User: The target is a type II toxin-antitoxin system RelE family toxin from unclassified Frankia.

Target sequence: MKYTFRWRERAVRQLRAIPQPTALALLRALSLLGDDPRRPGSQVKKLAGHEDRYRLRVGDHRLLYEMDDGVLVVLAVGVGHRREVYCGM

Starting minibinder: DILFIILIKFAKFLLSILNNNDDEDFDDPDIDKALQIAILAFNAYDNGNERKLRKYIRILKRLLRRIARQIKDPDDEDVNIFKELIKQFQ

Predicted starting complex, target first:
């Protein structure tokens, strides 16, 4: 896998709070990003107003991540229900 | 596929520990590493790379055993299920 996945502390706390089946589906979806985290598709969208931030959709939940090509890292910065995950962005 | 079933069960154990333990009591660098290894294992499975999948499952098992030892309750349901699972996978 080309990119390493890392987790901001806040995103780990948010992952703890979502239902386990949804968290598992997020991990599975993340494994598919590893070769091309910017790959367009119905599940991945680049967020406007942010430098290199994306969201991954899994059911009613979203994972927000940022890309750092200098060190080949995908950083998970937020996890939550679609109605709440963008609050405080 | 038996390796995939094992991987799913290990990932579920990791997520259950995260779900059932307080943020303040559990800030183990092994958690970040276990999440990384689980993602690598799923990727290896999806690419049909059984050798890497077996490697990452073994690494994940070792990390999860270290994490499980930090659980204070000796009768923790998730820890007991995990202990049974690793007896079946060598």
């Amino acid at each position: 896998m080309k990119y390493t996945f890392r987790w901001r502390e806040r995103a780990v706390r948010q992952l703890r709070a979502i239902p386990q089946p949804t968290a598992l589906a997020l991990l599975r979806a993340l494994s598919l990003l590893g070769d091309d985290p910017r790959r367009p598709g119905s599940q991945v969208k680049k967020l406007a107003g942010h430098e290199d931030r994306y969201r991954l959709r899994v059911g009613d939940h979203r994972l927000l991540y940022e890309m750092d090509d200098g060190v080949l890292v995908v950083l998970a910065v937020g996890v939550g229900h679609r109605r709440e995950v963008y609050c405080g962005m | 596929d038996i390796l995939f079933i094992i991987l799913i069960k290990f990932a579920k154990f990791l997520l259950s520990i995260l779900n059932n333990n307080d943020d303040e009591d559990f800030d183990d660098p092994d958690i970040d590493k276990a999440l990384q290894i689980a993602i690598l294992a799923f990727n290896a499975y999806d690419n049909g790379n059984e050798r890497k999948l077996r490697k990452y499952i073994r690494i994940l098992k070792r990390l999860l055993r270290r994490i499980a030892r930090q659980i204070k309750d000796p009768d923790d349901e998730d820890v007991n299920i995990f202990k049974e699972l690793i007896k079946q996978f060598q």

Nothing here comes from an assay: all structures and effects on binding are computed predictions.

What happens with the binder mutations F42Q, N43D and D46M?

Reply: In the binder's second helix, Phe42 rests on target Leu24 and Arg28. Asn43 touches target Met1 and hydrogen-bonds to the Ser31 backbone, while Asp46 pairs with Arg28, bonds to Ser31 and touches Leu32. The variant is predicted to be strongly deleterious, with no reliable pose. Losing an aromatic ring, a hydrogen-bond donor and a salt bridge together may explain that. The starting sequence remains the working design.

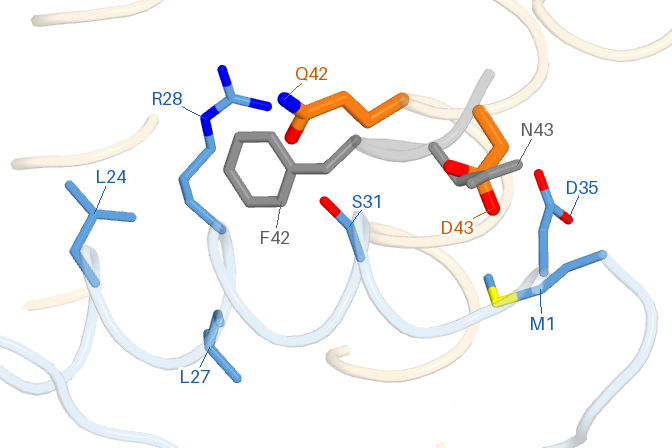
F42Q and N43D overlaid on the earlier pose near target Leu24, Arg28 and Ser31, with old side chains gray, new ones orange and target residues blue. Each close-up shows one of several predicted models, with close polar atoms joined by dashes; a bond that most other predictions lack is treated as absent in the text.

User: What about F4L, L35V and I39V?

Reply: Phe4, in the first helix, leans on target Arg28. In the second, Leu35 meets target Trp7, Leu15 and Leu27, and Ile39 meets Met1, Phe5, Leu27, Leu30 and Ser31. The predicted effect is severely deleterious, and the binder's placement becomes uncertain. Every replacement is smaller, so this largely hydrophobic surface may be left underfilled.

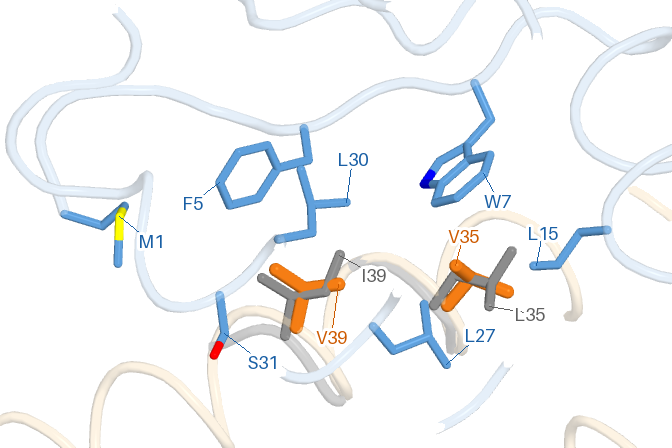
I39V and L35V beside target Phe5, Trp7 and Leu27.

User: And L15V, L18I and F42W?

Reply: The binder's Leu15 lies against target Leu15, Gln20, Ala23, Leu24 and Leu27. Its Leu18 touches target Arg16, and Phe42 covers Leu24 and Arg28. This combination is predicted to be highly deleterious, leaving no dependable complex. Valine and isoleucine branch close to the backbone and suit helices less well than leucine, and tryptophan may be too bulky.

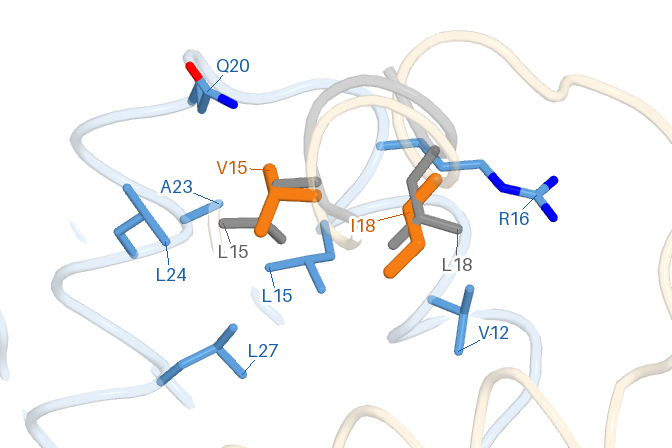
L15V and L18I near target Arg16, Ala23 and Leu27.

User: How do K12G, L15M and Q36T fare?

Reply: Binder Lys12 lies along target Gln20 and Leu24, with a backbone hydrogen bond to Gln20. Binder Leu15 sits by Ala23 and Leu27, and Gln36 touches target Thr4. A strongly deleterious effect is predicted, without a trustworthy pose. Glycine removes side-chain packing and may loosen the first helix, though its share cannot be separated from the others.

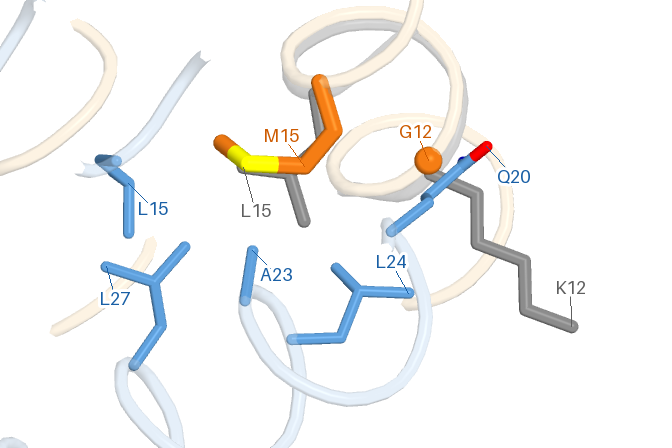
L15M and K12G facing target Gln20, Ala23 and Leu24.

User: What do F26Y, F42H and N47Q do?

Reply: Binder Phe26, in a loop, only grazes target Arg16, and Asn47 only grazes Asp35, whereas Phe42 sits firmly on Leu24 and Arg28. The change is predicted to be severely deleterious, and no clear binding mode emerges. Since the other positions are peripheral, the smaller, more polar histidine ring is the likeliest cause.

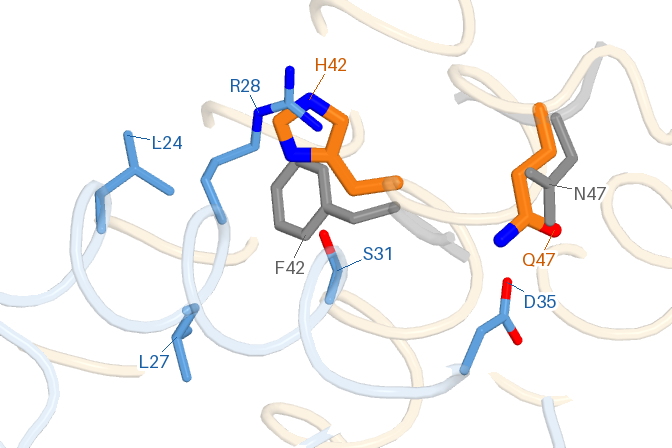
F42H and N47Q superimposed on the earlier pose by target Leu24, Arg28 and Asp35.

User: Suppose the mutations are L18H, I39V and F42W?

Reply: Binder Leu18 contacts target Arg16, Ile39 reaches Phe5 and Leu30 among others, and Phe42 meets Leu24 and Arg28. The prediction is strongly deleterious, with the docking unresolved. Shrinking position 39 while enlarging 42, one helical turn away, may spoil the shape of that face.

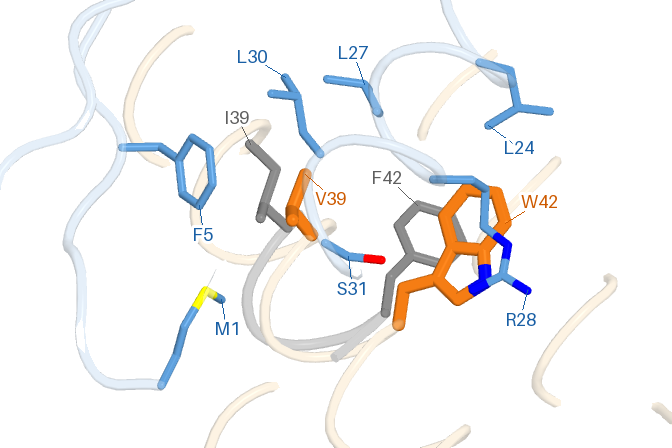
I39V and F42W placed on the earlier pose near target Phe5, Leu27 and Arg28.

User: What about I39E, L40N and F42Y?

Reply: Binder Ile39 nestles among target Phe5, Leu27 and Leu30, Leu40 touches Met1, and Phe42 lies over Leu24 and Arg28. Together they are predicted to be highly deleterious, and no pose is credible. All three add polarity, and burying glutamate's charge among hydrophobic side chains is probably especially costly.

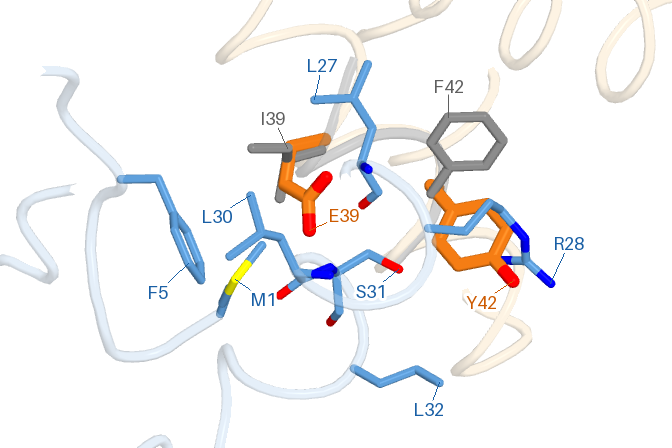
I39E and F42Y overlaid on the earlier pose beside target Phe5, Arg28 and Leu30.

User: And L15V, N21D and N43T?

Reply: Binder Leu15 packs around target Ala23 and Leu27, the loop residue Asn21 brushes Arg16, and Asn43 bonds to the Ser31 backbone. The predicted outcome is strongly deleterious, with no settled pose. Valine may fall short of the hydrophobic surface, and threonine may not reach the backbone as the amide does.

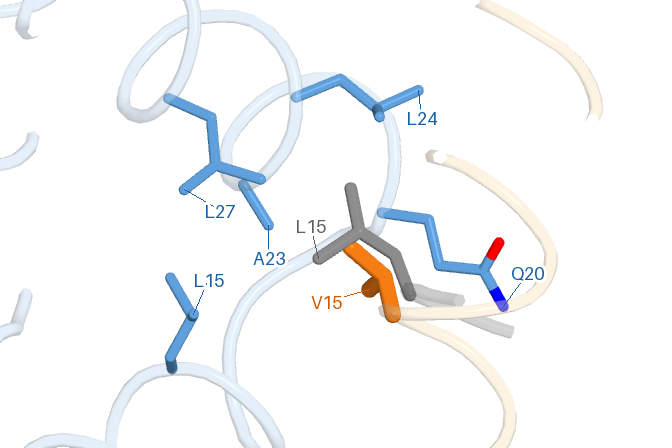
L15V opposite target Ala23, Leu24 and Leu27.

User: How about L18D, N21E and F42Y?

Reply: Binder Leu18 rests on target Arg16, which Asn21 scarcely reaches, and Phe42 contacts Leu24 and Arg28. This variant is predicted to be severely deleterious and cannot be placed reliably. Acids might seem to suit Arg16, but arginine also offers a hydrocarbon stem, which leucine covers better than aspartate. Tyrosine's hydroxyl may also fit poorly.

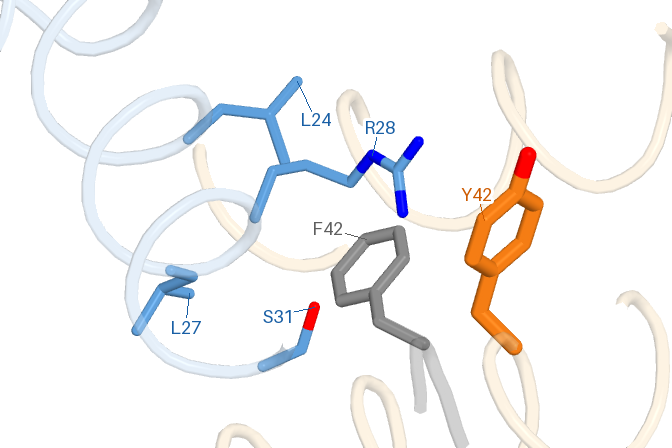
F42Y superimposed on the earlier pose near target Leu24 and Arg28.

User: What comes of K12L, D22E and D46N?

Reply: Binder Lys12 runs along target Gln20 and Leu24, Asp22 in the loop skims Arg16, and Asp46 forms the salt bridge to Arg28. A highly deleterious result is predicted, with the complex poorly defined. Asparagine keeps aspartate's size but lacks its charge, so the lost ion pair is a plausible cause, though K12L could contribute.

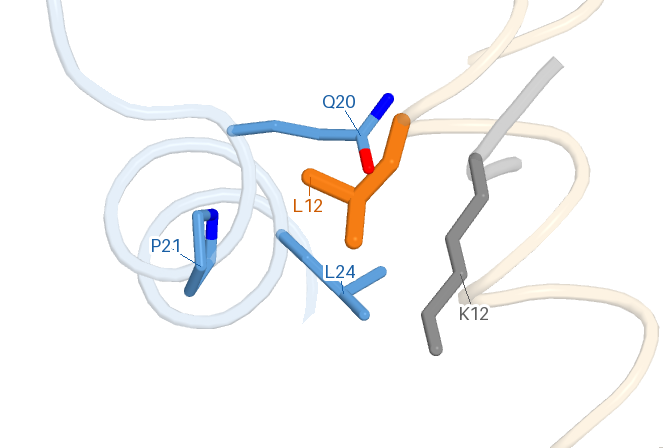
K12L placed on the earlier pose by target Gln20, Pro21 and Leu24.

User: What about S16N, N20A and Q36T?

Reply: In the binder's first helix, Ser16 hardly reaches target Gln20 and Asn20 has no lasting contact. Gln36 touches target Thr4. This variant is predicted to be strongly beneficial and becomes the working design.

Asn16 now lies against target Gln20, Ala20 still makes no steady contact, and Thr36 both touches Phe5 and hydrogen-bonds to its backbone. Binder Asn19 gains a bond to the target's Ile18 backbone. These gains apparently outweigh the loss of Ile8's contact with Leu24, Lys12's bond to Gln20 and Asp46's bond to Ser31. Threonine's short hydroxyl side chain may suit the target strand, but no mutation can take sole credit, and Q36T does not rescue K12G and L15M.

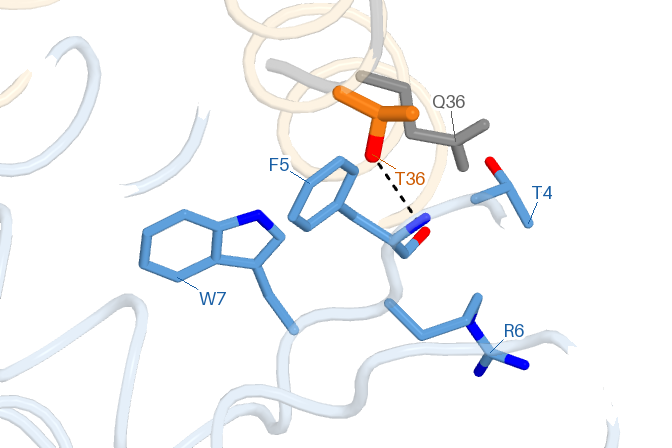
Q36T beside target Thr4, Phe5, Arg6 and Trp7.

User: What do I31V, D32A and N43Q do on that background?

Reply: Binder Ile31 grazes target Val12. Asp32 now packs against target Arg6 and Trp7, with a salt bridge to the former and a bond to the latter's backbone. Asn43 touches Met1 and bonds to the Ser31 backbone. The set is predicted to be beneficial, so the working design takes all three.

Val31 stays marginal, and Ala32 only brushes target Trp7 and Val12, giving up the salt bridge. Gln43 keeps the Ser31 bond, adds one to Tyr3 and packs against Met1, Phe5 and Ser31. Binder Leu35 also gains Val12. Glutamine's extra reach may link the target's N-terminus to its helix, and alanine may steady the binder's own helix.

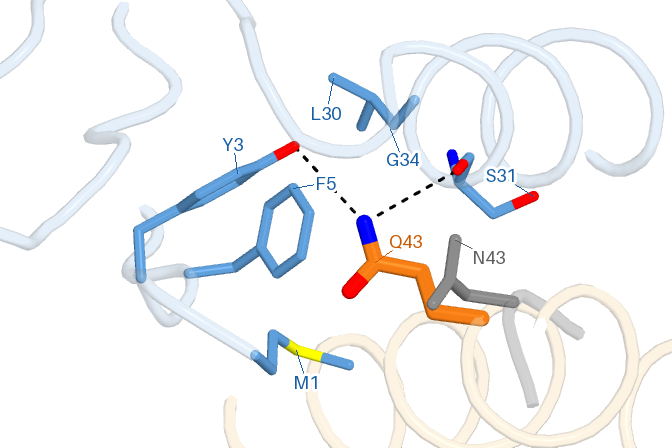
N43Q among target Met1, Tyr3, Phe5 and Ser31.

User: And F4L, L18N and L35E?

Reply: Binder Phe4 now only skims target Arg28, Leu18 rests on Arg16, and Leu35 sits among Trp7, Val12, Leu15 and Leu27. The effect is predicted to be severely deleterious, with no convincing pose. A carboxylate in that hydrophobic cluster is the likeliest problem.

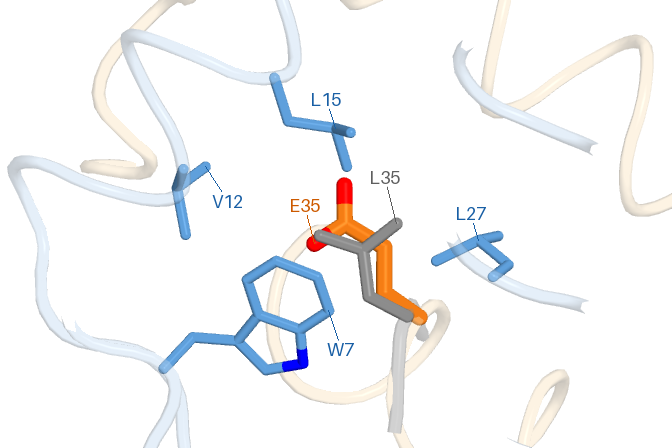
L35E overlaid on the earlier pose amid target Trp7, Val12, Leu15 and Leu27.

User: How do L15M, N19H and L40I compare?

Reply: Binder Leu15 touches target Gln20, Ala23, Leu24 and Leu27. Asn19 bonds to the backbones of Arg16 and Ile18, and Leu40 meets Phe5. The prediction is deleterious, so the working design stands.

Met15 loses target Leu24. His19 keeps the Arg16 bond but merely packs against Ile18 and Pro19, and Ile40 shifts from Phe5 to Met1. A hydrogen bond from binder Asn16 to target Gln20 also disappears. Weaker anchoring of the first helix may account for the decline.

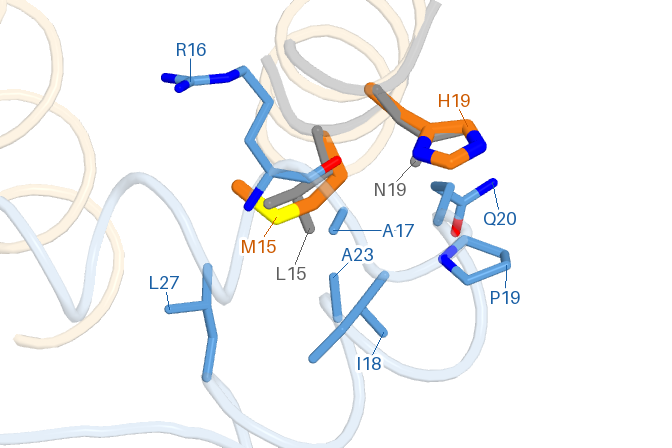
L15M and N19H near target Arg16, Ile18, Pro19 and Ala23.

User: What about L18W, F26Y and F42L?

Reply: Binder Leu18 and Phe26 both now press on target Arg16, while Phe42 covers Leu24 and Arg28. A strongly deleterious effect is predicted, and the pose is uncertain. Larger side chains may crowd Arg16, and leucine lacks a flat ring to lay against Arg28.

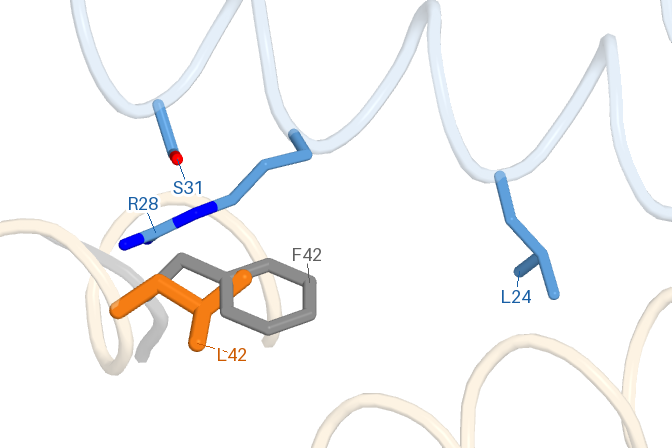
F42L beside target Leu24, Arg28 and Ser31.

User: And N21K, L35V and D46G?

Reply: Binder Asn21 now has a backbone hydrogen bond with target Arg16, Leu35 contacts Trp7, Val12, Leu15 and Leu27, and Asp46 pairs with Arg28. This is predicted to be highly deleterious and is not kept.

Lys21 and Gly46 make no lasting target contact, and Val35 loses Val12. Binder Gln43 also loses its Tyr3 bond and Phe5 contact. Lysine may be repelled by Arg16, while glycine removes the salt bridge and could loosen the helix around Gln43.

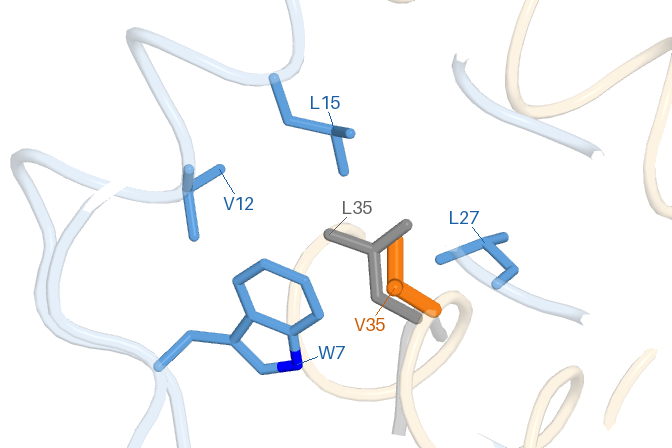
L35V facing target Trp7, Val12, Leu15 and Leu27.

User: Which design is best overall?

Reply: The working design carrying S16N, N20A, I31V, D32A, Q36T and N43Q. It is predicted to be a large improvement on the start, with a confidently modelled interface.

Its sequence: DILFIILIKFAKFLLNILNANDDEDFDDPDVAKALTIAILAFQAYDNGNERKLRKYIRILKRLLRRIARQIKDPDDEDVNIFKELIKQFQ

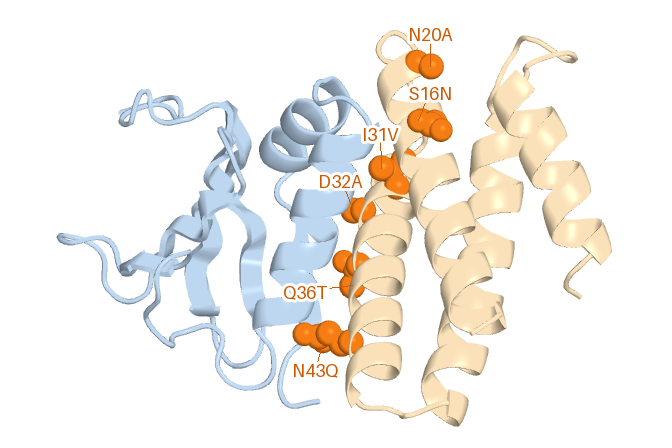
The whole final complex, with the target pale blue, the binder pale orange and side chains that differ from the start as orange spheres.

User: What does this target want from a binder?

Reply: Mutations always come in groups here, so single-position preferences are inferences. The predictions favor a hydrophobic center: binder Leu15, Leu35 and Ile39 around target Leu27, with Phe42 over Leu24 and Arg28. Every variant altering one of these fares worse, even with similar side chains.

At the rim, they favor binder Leu18 and Phe26 against target Arg16, Lys12 along Gln20 and Leu24, Leu40 on Phe5, and an acid at 46 for Arg28. They also favor neutral polar side chains: Asn16 for target Gln20, Asn19 for the Arg16 and Ile18 backbones, Thr36 for the Phe5 backbone, and Gln43 for Tyr3 and Ser31. The salt bridge to Arg6 appears dispensable.

The predictions argue against shrinking the central side chains or giving them a charge, replacing Phe42 or Leu18, putting glycine in the interface helices, and removing the charge that faces Arg28.